Single changes in a minibinder against bacterial ribose-5-phosphate isomerase B

A leucine on a surface helix, flanked by charged and polar side chains, lay at the centre of the site on the target, bacterial allose-6-phosphate isomerase / ribose-5-phosphate isomerase B. The structures described here, and the effect of each change on binding, were computed rather than measured.

Target sequence: MLREKIFVASDHAGFELKEKITLFLQDQKISYEDLGPFDASRCDYPDFAHSLSSKINEKTFGILICGSGIGMSIAANRHKNIRCALCNEPLSAKLSREHNDANVLALGSRLIGVDMAFEIIVNFINTSFSGGRHCQRINKIEEVI

Starting minibinder, 63 residues: SFEEEVARRFGLFDENGNLLSLREIYRILLKLYDSMTREEKAEVARFKRELRRQYQEERRRQQ

Computed backbone of the complex, before any changes:
Amino acid sequence: MLREKIFVASDHAGFELKEKITLFLQDQKISYEDLGPFDASRCDYPDFAHSLSSKINEKTFGILICGSGIGMSIAANRHKNIRCALCNEPLSAKLSREHNDANVLALGSRLIGVDMAFEIIVNFINTSFSGGRHCQRINKIEEVI
Amino acid sequence: SFEEEVARRFGLFDENGNLLSLREIYRILLKLYDSMTREEKAEVARFKRELRRQYQEERRRQQ
Repeated sequence: MLREKIFVASDHAGFELKEKITLFLQDQKISYEDLGPFDASRCDYPDFAHSLSSKINEKTFGILICGSGIGMSIAANRHKNIRCALCNEPLSAKLSREHNDANVLALGSRLIGVDMAFEIIVNFINTSFSGGRHCQRINKIEEVI
Repeated sequence: SFEEEVARRFGLFDENGNLLSLREIYRILLKLYDSMTREEKAEVARFKRELRRQYQEERRRQQ
């Protein structure tokens, strides 16, 4: 893995997929921390998106899971320096890293199966940012007036 | 204890009665996950959290 730790969080719709993801990460010897929830009780996805976003830096990645992944991506992208990519297949995960230096991955538990989720994650955490001309474009994301 | 009950239920002890390694435990739980009840899934989430806490505490003491 290209960074030191992955933070993981979900809402209730993403809970079971998050549990499988954390089991997978441990089996693969990937350092992670689960920010919750710890059962499938109803909860609000923005609370977890905000909590996880506060922990992201150049040494960490985030994974946010909800029903479609859309709400998680919207909430996470409200934070300065968060680049959250909603990915339903591995190519978009790879491109989000190469071109966009994405630091948070959003997943939709109702849209993808567990094997697809694992493939998306592996491509996300193991793909380098290409740099170069992409740096100037990424810097413009933060130029909100 | 809760940890012993979960470990017994899912076969997480070796032939000597010691808890399996963290990696082996997580591998077994991943294979069984879809067959678990909702209550068992919640118990496993708590079990995983407690084991992770203990593992992280041991690493800090050795640093």

The binder's second and third helices met the target around this leucine, Leu23, and the nearby acids Glu16, Glu19 and Asp27. Each step made one change to the parent, meaning the best design up to that point.

Step 1. The A42W change was predicted to be highly detrimental. Binder Ala42, in helix 3, had only grazed target Phe38 and Asp39, and with tryptophan there the binder could not be placed reliably. The large indole ring probably found no room at this edge of the interface.

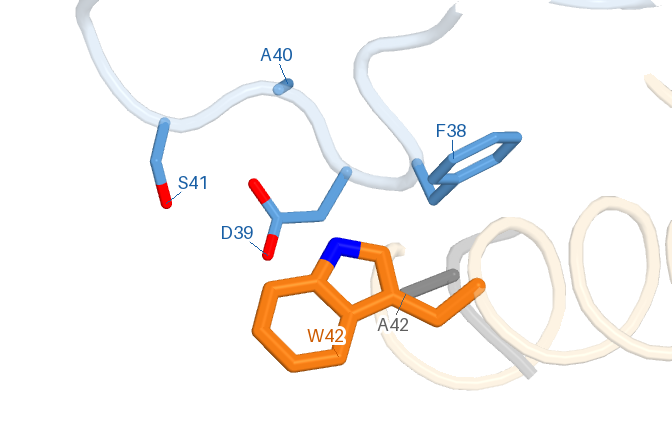
A42W laid onto the parent's pose near target Phe38 and Asp39, with the old side chain gray, the new one orange and target residues blue. Throughout, dashed lines are the polar contacts of just the one model drawn; the text counts only contacts that most of the models share.

Step 2. Benchmarked against the parent, K48W ranked far lower for predicted binding. From helix 3, binder Lys48 had formed a salt bridge with target Glu19, hydrogen-bonded to that residue's backbone and to Thr22, and rested against Leu23. The variant gave no dependable complex, plausibly because a rigid, neutral ring could not replace both a flexible stem and a charged tip.

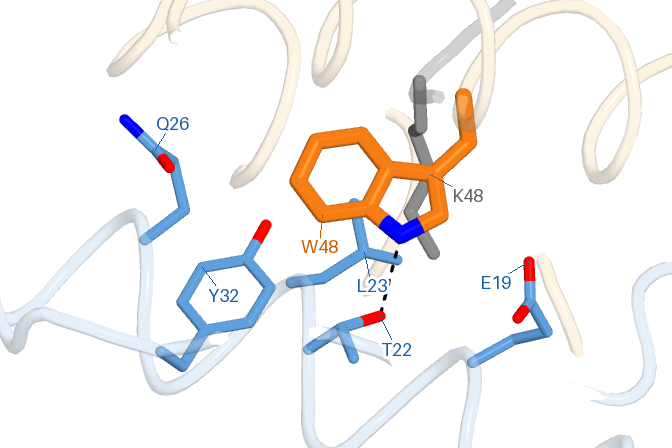
K48W with target Glu19, Thr22 and Leu23.

Step 3. By the model's reckoning, Y33R was a much weaker binder than the parent. Binder Tyr33, in helix 2, had lain across target Glu16, Glu19 and Lys20, whereas the variant's position was uncertain. Despite the neighbouring acids, this spot may have suited a flat ring against their carbon stems better than a positive charge beside Lys20.

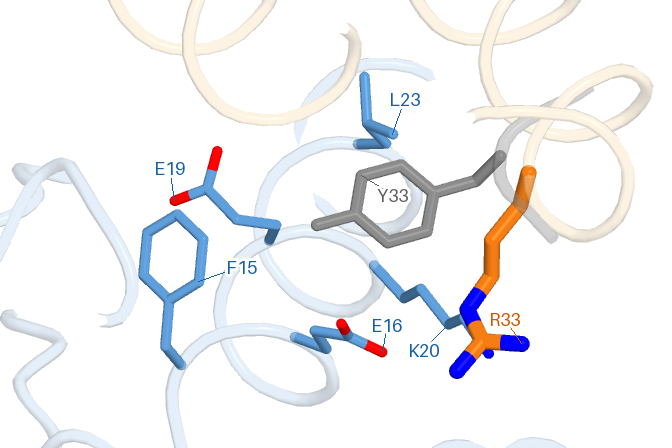
Y33R laid onto the parent's pose, with target Glu16, Glu19 and Lys20.

Step 4. Taken alone, Y26F was expected to tighten binding, and the variant became the parent. In binder helix 2, phenylalanine touched target Leu23 and Gln26 just as tyrosine had. The contacts did not explain the gain, although dropping the hydroxyl may have made the ring easier to bury beside a leucine.

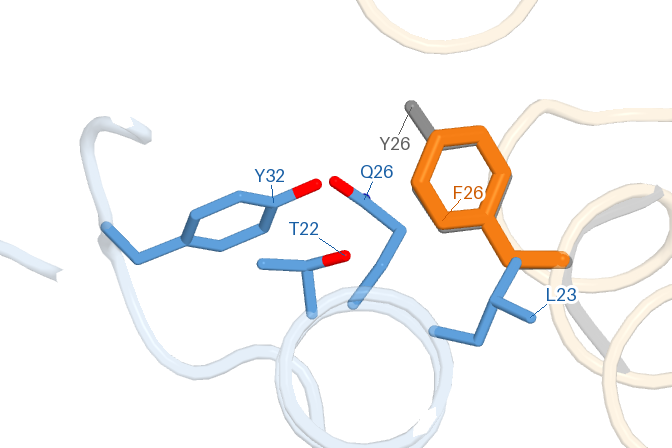
Y26F with target Leu23 and Gln26.

Step 5. The computed verdict on A45M was strongly unfavorable. Binder Ala45, in helix 3, had sat against target Phe15 and Phe38, and methionine left no convincing arrangement of the two proteins. Methionine often pairs well with aromatic rings, but this gap seemed too shallow for it.

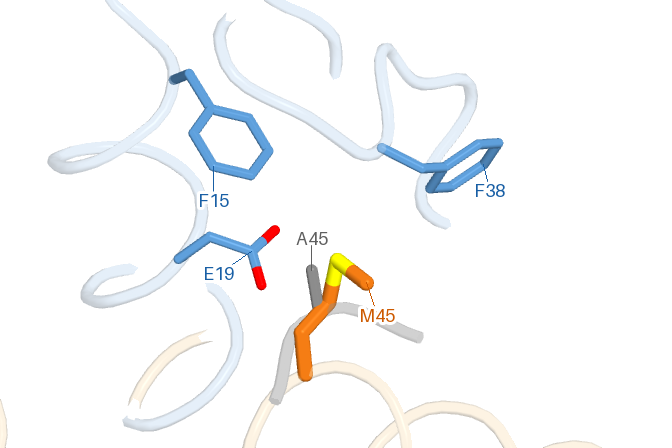
A45M with target Phe15, Glu19 and Phe38.

Step 6. Set against the parent, R23K ranked lower for modelled binding. Binder Arg23, in helix 2, had made a salt bridge with target Asp27 and a hydrogen bond to its backbone. Lysine still touched target Asp27 and Lys29 but made neither bond, and binder Leu22 lost contact with target Gln26. Positive charge apparently did not suffice without arginine's reach and forked tip.

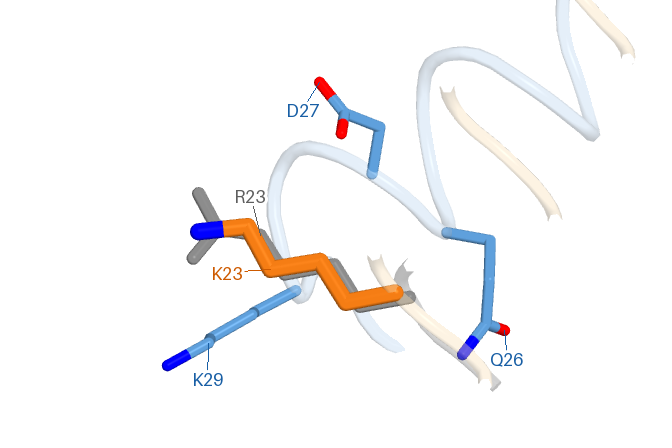
R23K with target Gln26, Asp27 and Lys29.

Step 7. The model rated R27N a weaker binder than the parent. Binder Arg27, one turn further along helix 2, had also leaned on target Asp27 and formed a salt bridge with it. The shorter, neutral asparagine offered only a hydrogen bond, probably an incomplete substitute for the charge pair.

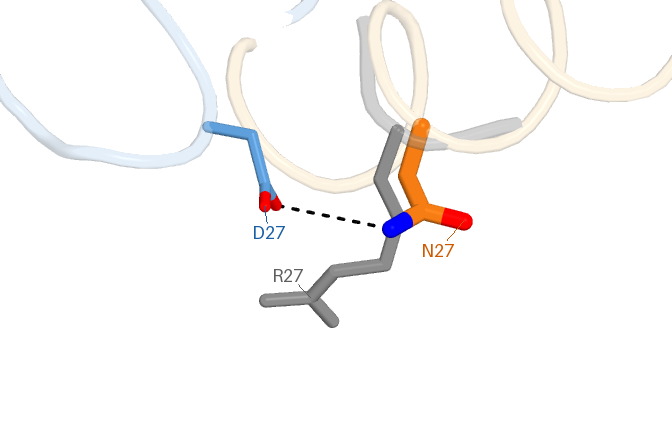
R27N with target Asp27.

Step 8. On its own, K41A was predicted to loosen binding greatly. Binder Lys41, in helix 3, had lain against target Glu16 and paired with its charge. With alanine no trustworthy pose emerged, suggesting that the salt bridge helped to anchor this end of the interface.

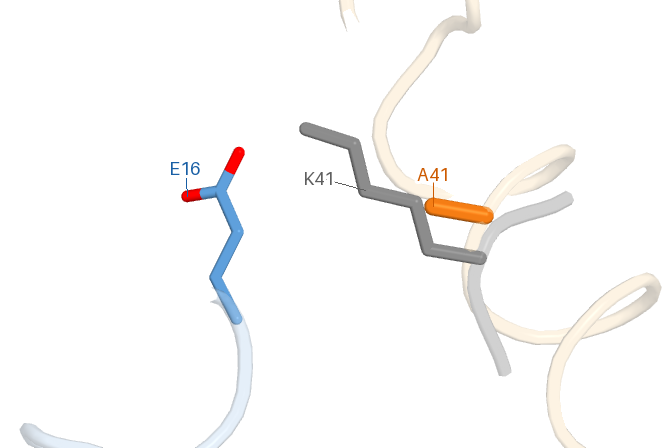
K41A with target Glu16.

Step 9. The L29M change was computed to be detrimental. Both leucine and methionine at this position in binder helix 2 contacted target Leu23, so the contacts left the loss unexplained. Branched leucine may simply have fitted more snugly than the more flexible methionine.

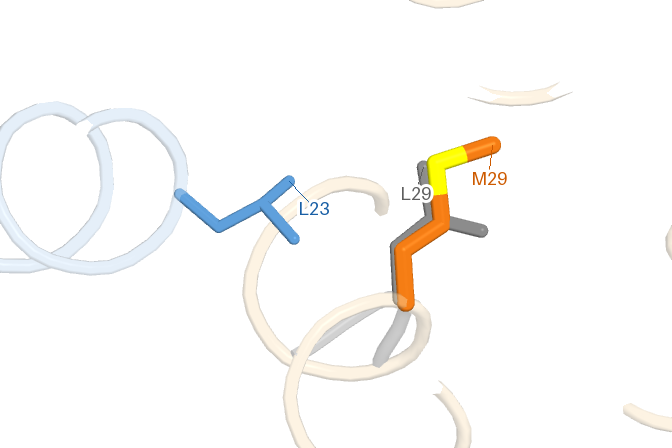
L29M with target Leu23.

Step 10. Compared with the parent, K41E ranked far lower for predicted binding. It replaced the binder's salt-bridge partner for target Glu16 with a like charge, and the complex could not be modelled with confidence. Repulsion was plausible, but the alanine result suggested that losing the lysine was damaging enough.

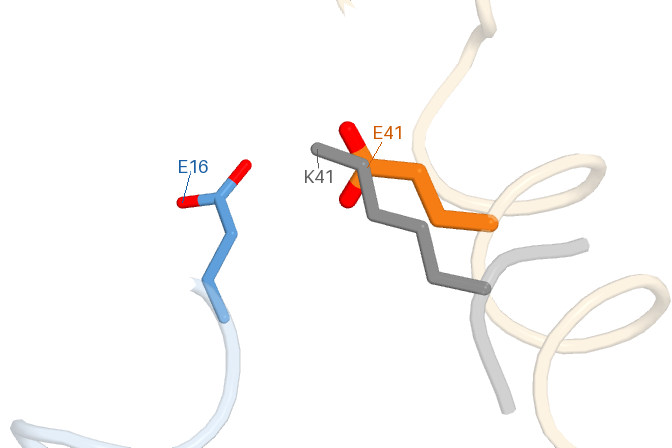
K41E with target Glu16.

Step 11. By the model's estimate, R52L was about as good a binder as the parent, which was retained. Binder Arg52, in helix 3, had hydrogen-bonded to target Gln26 and Tyr32 while lying against the tyrosine. Leucine kept only the packing, implying that the hydrogen bonds added little or that nonpolar contact made up for them.

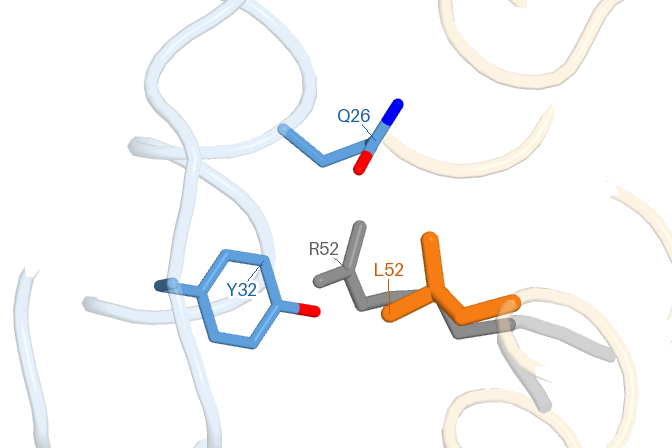
R52L with target Gln26 and Tyr32.

Step 12. Taken by itself, R27L was expected to weaken binding severely. The binder's new leucine still touched target Asp27, but the salt bridge was gone. The order of arginine, then asparagine, then leucine suggested that this carboxylate preferred an opposite charge, partly accepted a hydrogen bond and was poorly served by hydrocarbon.

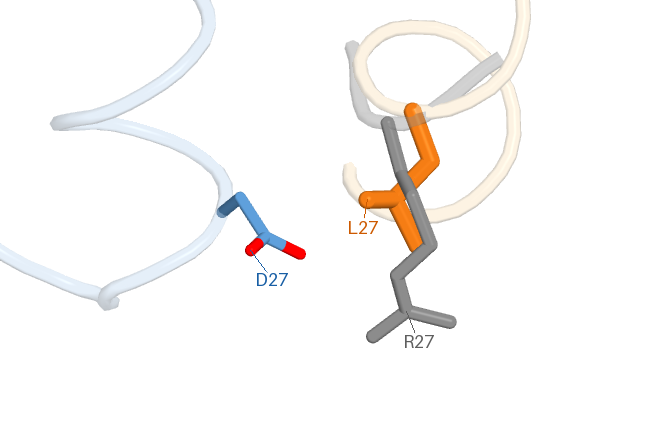
R27L with target Asp27.

Step 13. The L22V change was predicted to be beneficial and was carried forward with Y26F. In binder helix 2, the smaller valine rested on target Gln26 as leucine had. With the partner unchanged, the contacts offered no reason for the improvement.

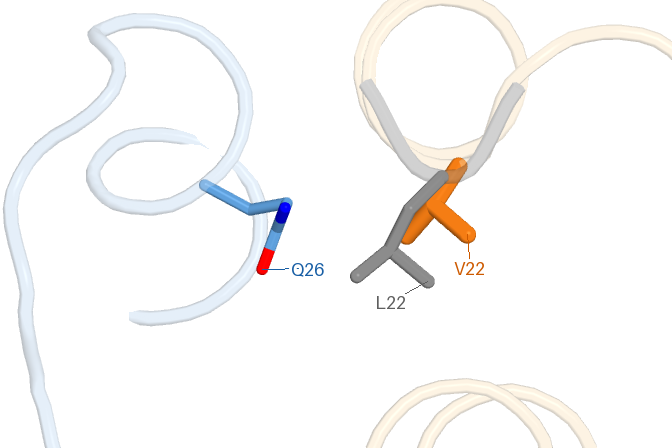
L22V with target Gln26.

Step 14. Benchmarked against the parent, R23L ranked lower for computed binding. The binder's leucine touched target Gln26, Asp27 and Lys29 and removed a positive charge from beside Lys29, but gave up the salt bridge and backbone hydrogen bond to Asp27. As with lysine, losing those bonds was the likely cost, and it seemed to outweigh any relief from repulsion.

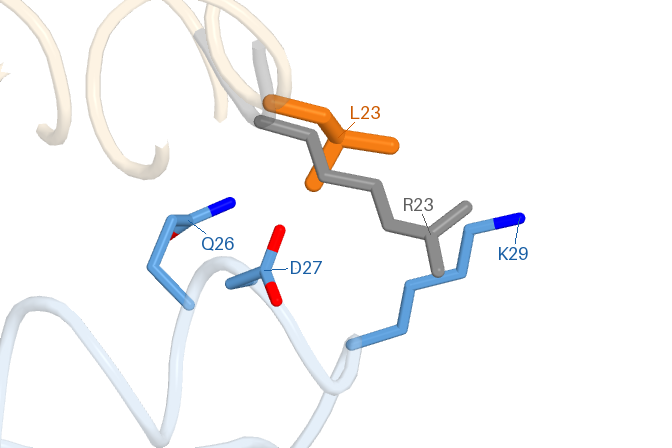
R23L with target Gln26, Asp27 and Lys29.

Step 15. The model judged R52N a weaker binder than the parent. Asparagine kept the packing on target Tyr32 and the hydrogen bond to its backbone but lost the bond to Gln26, while binder Ala45 gained contact with target Phe38. Because leucine had been tolerated without either bond, asparagine's smaller nonpolar surface was the more plausible cause.

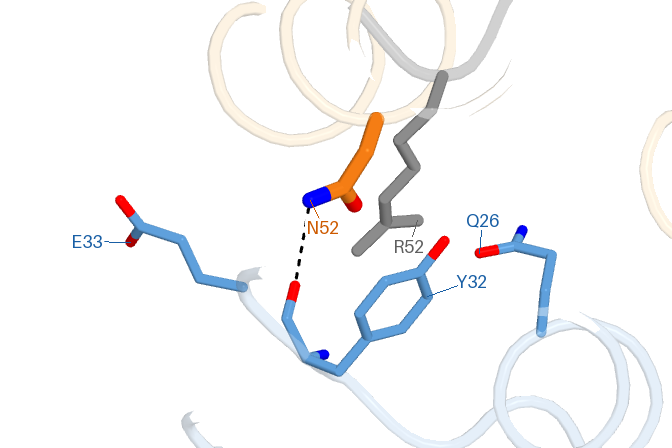
R52N with target Gln26, Tyr32 and Glu33.

Step 16. Taken alone, A42T was predicted to tighten binding, and it was kept. Neither alanine nor threonine at this position in binder helix 3 made lasting contact with the target, so the benefit may have been indirect. Threonine was presumably small enough to avoid the crowding suspected for tryptophan.

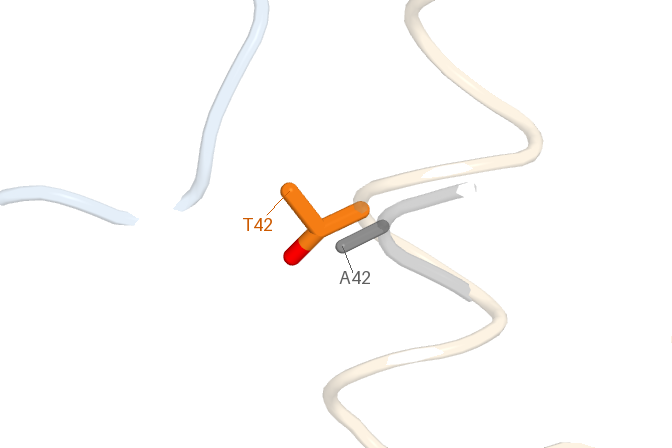
A42T, with no target residue near enough to be drawn.

The best design was L22V+Y26F+A42T, which ranked far above the starting design for predicted binding and had a confidently modelled interface.

Final sequence: SFEEEVARRFGLFDENGNLLSVREIFRILLKLYDSMTREEKTEVARFKRELRRQYQEERRRQQ

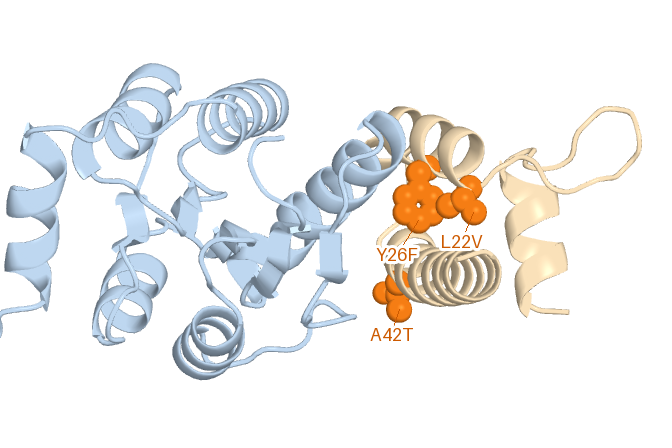
The final complex, with the target pale blue, the binder pale orange and the side chains that differ from the start as orange spheres.

Overall, the predictions favored a nonpolar centre bordered by matched charges. Binder Phe26, Leu29 and Leu30 covered target Leu23, with phenylalanine preferred to tyrosine at 26 and leucine to methionine at 29, while binder Tyr33 lay across target Glu16, Glu19 and Lys20. Around them, the model favored arginines at binder positions 23 and 27 for target Asp27, and lysines at 41 and 48 for target Glu16 and Glu19, respectively. At the binder's margins it preferred valine at 22 and threonine at 42, and accepted arginine or leucine at 52 against target Tyr32. Binder Leu30, Asp34 and Arg49 also made contacts but were not varied. The predictions argued most strongly against bulky replacements at binder positions 42 and 45, arginine in place of the ring at 33, and nonpolar or acidic substitutes for the basic residues at 27, 41 and 48.